The starting design is a 72-residue minibinder that sets three helices against a carrier domain-containing protein from Streptomyces. Every structure and outcome here is computed, and none comes from a measurement.

Target: MSETAQNTEDLVLEQFRTYSGNGGMTATDDFFTAGGDSFTAVHASTAISALTGLDLAPSLLFAHRTARALAARIDDALPPGGTTEGTG

Starting binder: SNMSREEKIRKFLRKYGIKNAKDAEKLLEPVENFLEVLEEEYGDDEDMRKIIKRVRREKKELEEALEFLKAQ

The binder sits over two target phenylalanines. Its Phe12, Tyr16, Leu27, Val31 and Leu62 gather around target Phe39, while its Phe34, Leu38, Met48, Ile51 and Val55 cover target Phe62. Binder Tyr16, Arg54 and Glu58 add hydrogen bonds along the target's polar Gly36-Asp37-Ser38 stretch. Each mutant is made from and compared with the reference, meaning the best design so far.

## Mutant 1: Val55Thr/Glu58Gly

In binder helix 3, Val55 rests on target Phe62, and Glu58 hydrogen-bonds to the backbone and side chain of target Ser38. The pair of changes is predicted to destabilize the complex greatly and is dropped. No reliable binding mode emerges. Glycine cannot replace those bonds and tends to weaken helices, either of which could matter.

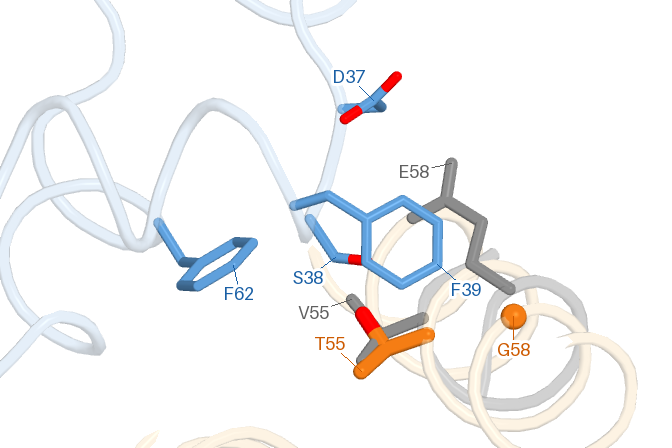
Val55Thr/Glu58Gly laid onto the reference pose near target Asp37, Ser38, Phe39 and Phe62, with old side chains gray, new ones orange and target residues blue. Each close-up shows one of several predicted models, with close polar atoms joined by dashes; the discussion ignores those that don't recur across predictions.

## Mutant 2: Phe12Trp/Tyr16Arg

Both helix 1 residues touch target Phe39, and Tyr16 also hydrogen-bonds to target Asp37. The calculation disfavors this mutant, so the reference stands. Both new side chains still reach Phe39, and Arg16 forms a salt bridge with Asp37, while binder Ile51 loses target Arg65. Possibly the charge pair does not repay the loss of the tyrosine ring, though the tryptophan may contribute.

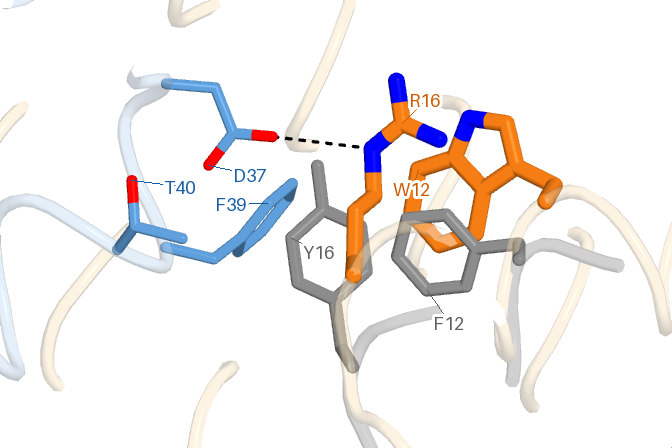
Phe12Trp/Tyr16Arg beside target Asp37, Phe39 and Thr40.

## Mutant 3: Tyr16Ile/Glu58Asn

Binder Tyr16 and Glu58 hydrogen-bond to target Asp37 and Ser38, respectively. Replacing both is strongly disfavored by the calculation, and neither change is kept. The binder's placement becomes uncertain. Isoleucine has no hydroxyl and asparagine is shorter than glutamate, so both polar anchors may be lost together.

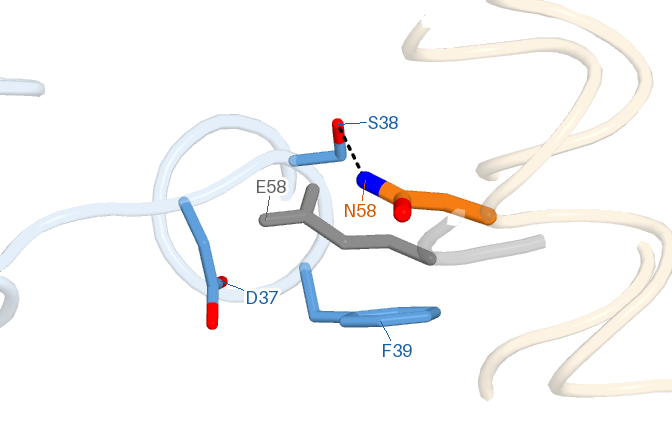
Glu58Asn with target Asp37, Ser38 and Phe39.

## Mutant 4: Tyr42Ala/Glu58Gly

Tyr42 in helix 2 only grazes target Ala63, whereas Glu58 holds target Ser38. A large destabilization is predicted, leaving the reference in place. There is no dependable pose to inspect. Losing Glu58 is the likelier cause, although Tyr42 could matter to the binder's own fold.

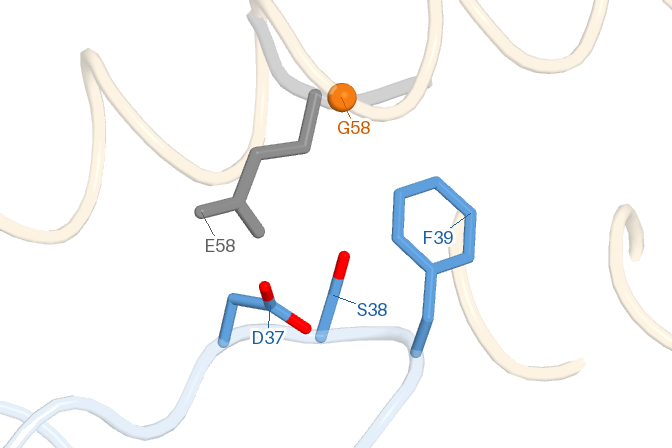
Glu58Gly next to target Asp37, Ser38 and Phe39.

## Mutant 5: Tyr16Ile/Phe34Tyr

Tyr16 lies against target Asp37 and Phe39, and Phe34 in helix 2 nestles among target Ser38, Val42, Pro58 and Phe62. The calculation strongly disfavors the combination, which is discarded. It yields no convincing binding mode. Burying a new hydroxyl at 34 may be costly, as may removing the bonded one at 16.

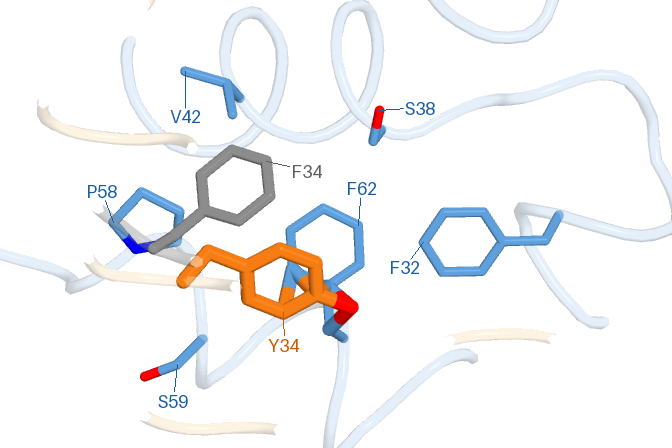
Phe34Tyr among target Ser38, Val42, Pro58 and Phe62.

## Mutant 6: Val55Leu/Leu62Tyr

These helix 3 residues touch target Phe62 and Phe39, respectively. Predicted stability is essentially unchanged, and the reference stays. Leu55 now meets target Phe32, Asp37 and Ser38, and Tyr62 remains on Phe39. Other contacts shuffle: binder Leu27 trades target Val42 for His43, for example, and binder Phe12 leaves Phe39. The extra bulk seems to be accommodated, with gains and losses cancelling.

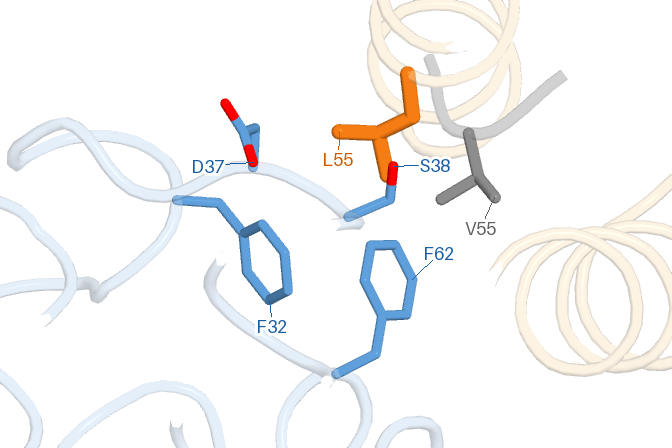
Val55Leu with target Phe32, Asp37, Ser38 and Phe62.

## Mutant 7: Phe12Trp/Leu38Tyr

Two side chains grow: Phe12, on target Phe39, and Leu38 in helix 2, on target Phe62. This is predicted to destabilize the complex severely and is not kept. The binder cannot be placed reliably. Tyrosine may crowd Phe62, but its effect is not separated from the tryptophan's.

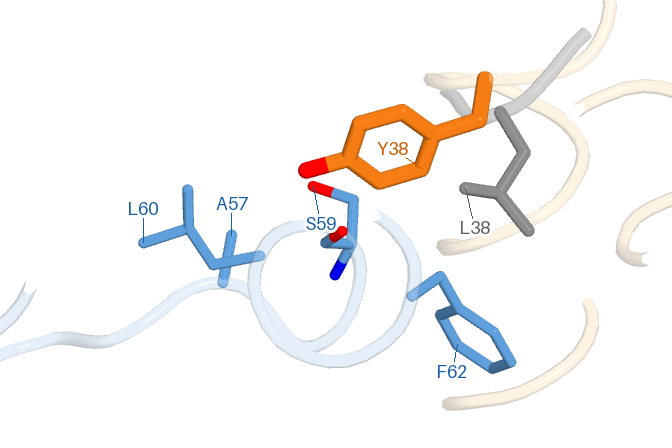
Leu38Tyr laid onto the reference pose near target Ser59, Leu60 and Phe62.

## Mutant 8: Lys26Val

Lys26 in helix 2 makes no lasting contact with the target. The change is disfavored by the calculation, so lysine remains. Val26 has no steady partner either, and binder Ile51 slips off target Arg65. The contacts do not really explain the result; valine's lower helix propensity is one possibility.

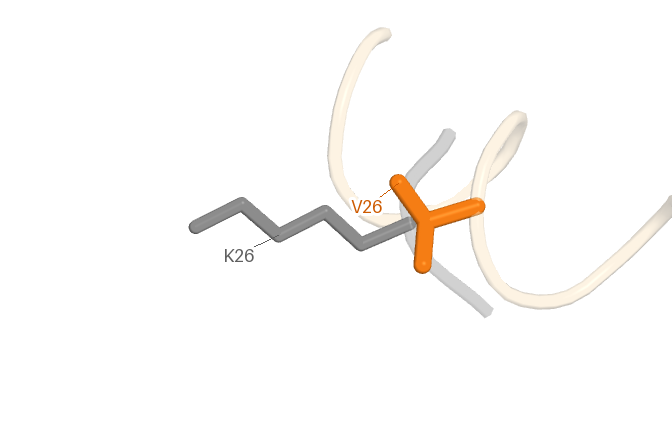
Lys26Val, with no target residue near enough to draw.

## Mutant 9: Phe34Leu/Glu58Gly

Phe34 contacts target Ser38, Val42, Pro58 and Phe62, and Glu58 bonds to that same serine. The mutant is predicted to destabilize the complex and is set aside. Leu34 touches target Pro58, Ser59 and Phe62, but Gly58 merely brushes target Phe39. Binder Arg54 also loses its bonds to the backbone of target Phe32 and Gly36, suggesting that the whole polar patch loosens.

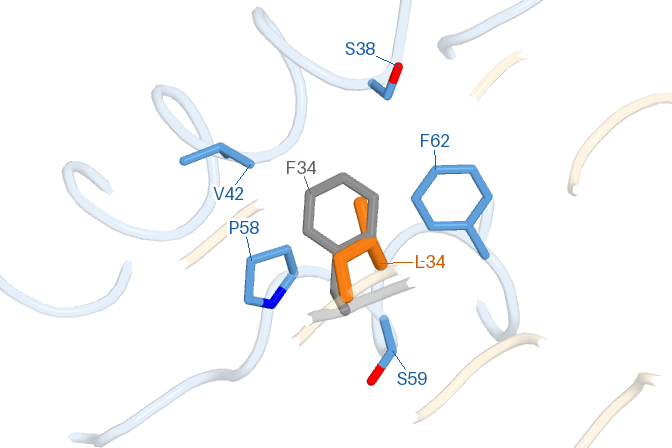
Phe34Leu among target Ser38, Val42, Pro58, Ser59 and Phe62.

## Mutant 10: Phe12Trp/Phe34Leu

Phe12 leans on target Phe39, while Phe34 spans target Ser38, Val42, Pro58 and Phe62. The calculation favors this pair, and it becomes the reference. Trp12 keeps Phe39, Leu34 exchanges Val42 for target Ser59, and binder Arg54 gives up its bond to the target Phe32 backbone. A broader ring at 12 and a smaller hydrophobe at 34 may fit better. Neither can claim the credit alone, and each has already appeared in a disfavored pair.

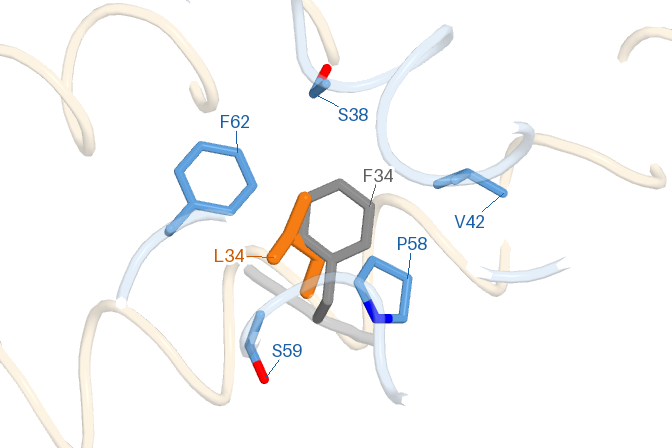
Phe34Leu facing target Ser38, Val42, Pro58, Ser59 and Phe62.

## Mutant 11: Tyr16Asp/Leu38Val

Tyr16 bonds to target Asp37, and Leu38 covers target Phe62. A heavy loss of stability is predicted, so both changes are dropped. No trustworthy pose results. Aspartate would put a negative charge beside Asp37 and valine may fall short of Phe62, plausibly weakening both sites.

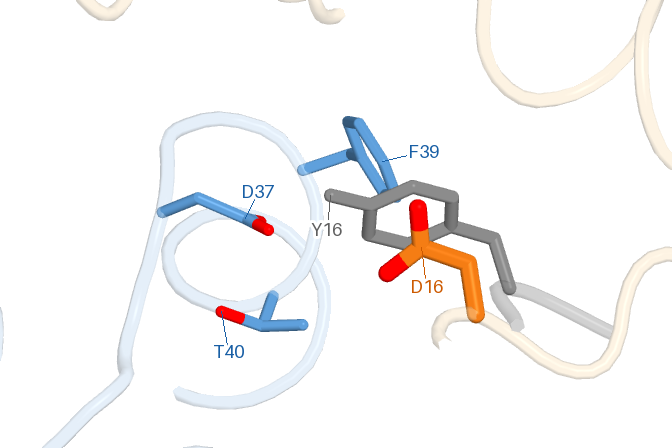
Tyr16Asp near target Asp37, Phe39 and Thr40.

## Mutant 12: Met48Arg/Glu58Gln

Met48 in helix 3 now only skims target Phe62 and Arg65. Glu58 bonds to target Ser38, close to the like charge of target Asp37. The calculation strongly disfavors the mutant, and the reference holds. The binding mode is unresolved, but Arg48 may repel Arg65, adding to any cost of removing the carboxylate at 58.

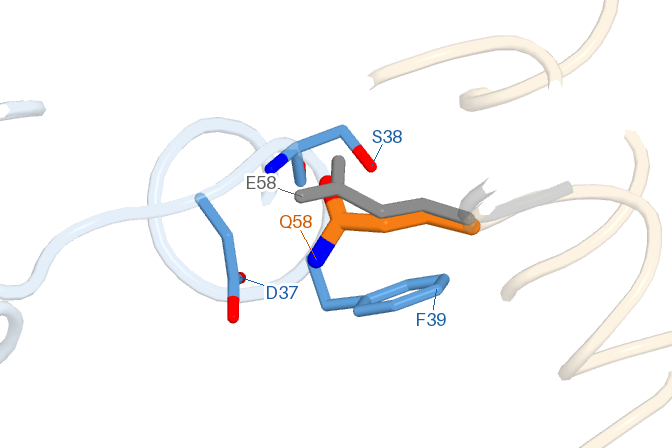
Glu58Gln laid onto the reference pose by target Asp37, Ser38 and Phe39.

## Mutant 13: Ile51His

Ile51 in helix 3 sits against target Phe62. Histidine here is predicted to stabilize the complex and joins Trp12 and Leu34 in the reference. His51 retains Phe62 and also reaches target Phe32. Its flat ring probably suits these two aromatic neighbors better than a branched aliphatic chain does.

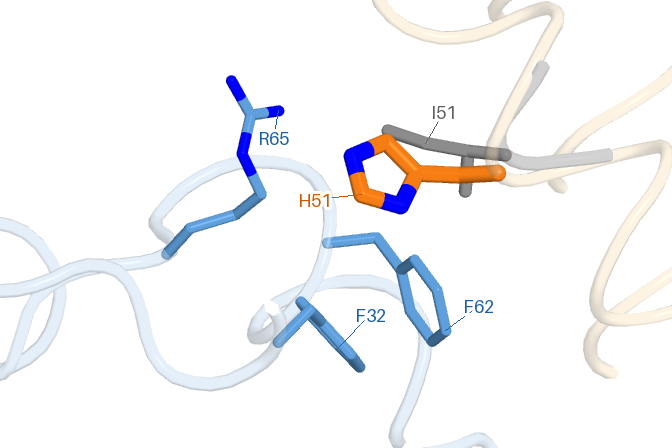
Ile51His with target Phe32, Phe62 and Arg65.

## Mutant 14: Arg54Phe/Glu58Arg

Arg54 in helix 3 hydrogen-bonds to the backbone of target Gly36, and Glu58 to target Ser38. Strongly disfavored by the calculation, this pair goes no further. No credible pose is found. Although arginine at 58 would complement the charge of target Asp37, it cannot accept hydrogen bonds as glutamate does, and phenylalanine cannot donate one to Gly36. Those losses probably dominate.

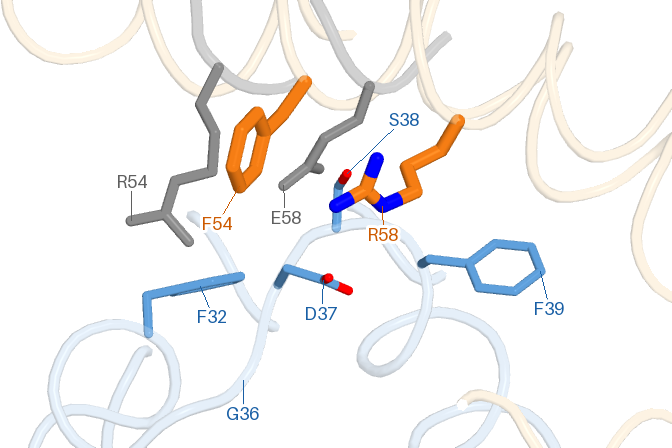
Arg54Phe/Glu58Arg near target Gly36, Asp37, Ser38 and Phe39.

## Mutant 15: Glu58Gln

This change alone removes the charge of Glu58, which sits near target Asp37 while bonding to target Ser38. It is predicted to destabilize the complex, so glutamate stays. Gln58 keeps the Ser38 bonds and adds one to Asp37, so the contacts alone do not explain the loss. A carboxylate may be the stronger partner for Ser38, which lies at the start of a target helix, where negative charge is often welcome.

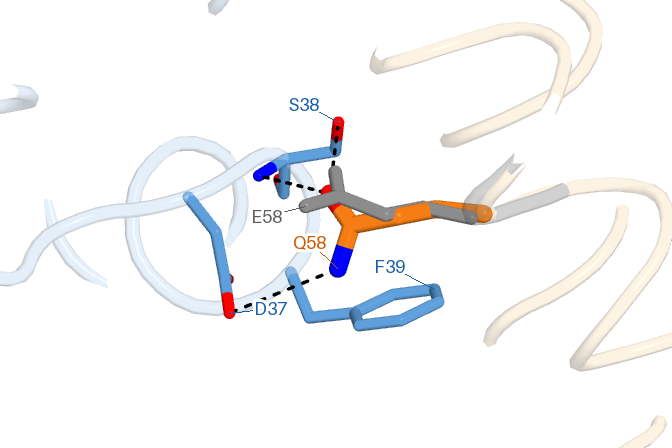
Glu58Gln beside target Asp37, Ser38 and Phe39.

## Mutant 16: Pro30Ala/Val55Thr

Pro30 in helix 2 touches target Val42, and Val55 now touches target Ser38 and Phe62. The calculation favors the mutant, and both changes are carried forward. Ala30 keeps Val42, while Thr55 leaves Phe62 and hydrogen-bonds to Ser38. The gain could come from that bond, from relieving a helix of its proline, or both. In hindsight, mutant 1 probably suffers from Glu58Gly more than from Val55Thr.

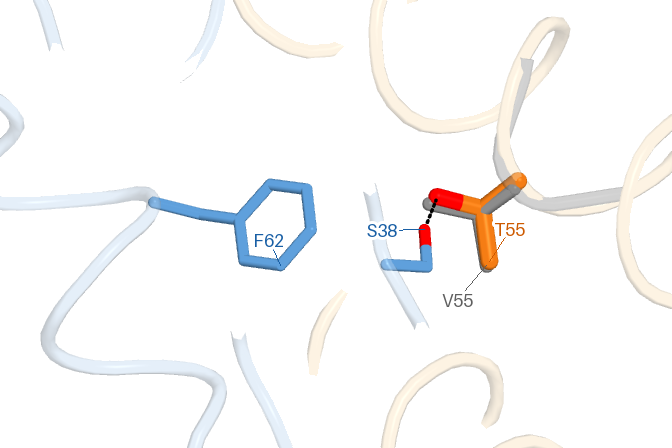
Val55Thr with target Ser38 and Phe62.

## What this target wants

The best design overall is mutant 16, which carries Phe12Trp/Pro30Ala/Phe34Leu/Ile51His/Val55Thr. It is predicted to form a far more stable complex than the starting design, with a confidently modelled interface.

Final binder: SNMSREEKIRKWLRKYGIKNAKDAEKLLEAVENLLEVLEEEYGDDEDMRKHIKRTRREKKELEEALEFLKAQ

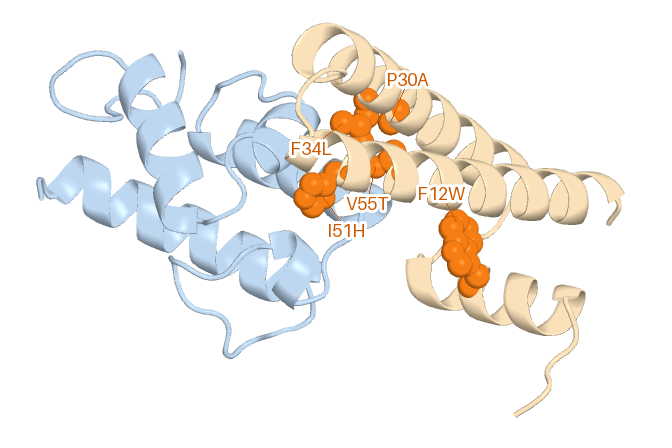
The whole final complex, with the target pale blue, the binder pale orange and the side chains that differ from the start as orange spheres.

The predictions favor hydrophobic cover over two target patches. Binder Trp12, Tyr16, Leu27, Val31 and Leu62 enclose target Phe39, with binder Ala30 on nearby target Val42. Binder Leu34, Leu38, Met48 and His51 surround target Phe62, and the histidine ring extends to target Phe32 and Arg65. That arginine also forms a salt bridge with binder Asp47 in the final model.

They also favor specific polar partners from the binder: tyrosine at 16 for target Asp37, arginine at 54 for the target Gly36 backbone, and threonine at 55 and glutamate at 58 for target Ser38. Among interface positions, only the preferences for His51 and Glu58 are backed by single changes; the rest are inferred from pairs or from contacts.

The calculation argues most clearly against replacing Glu58, despite its acidic neighbor, since every mutant lacking it is disfavored. The same holds for every mutant that replaces Tyr16 or Leu38, although those changes never come alone. Valine at binder position 26 is disfavored too, and tyrosine at 34 and arginine at 48 are suspect.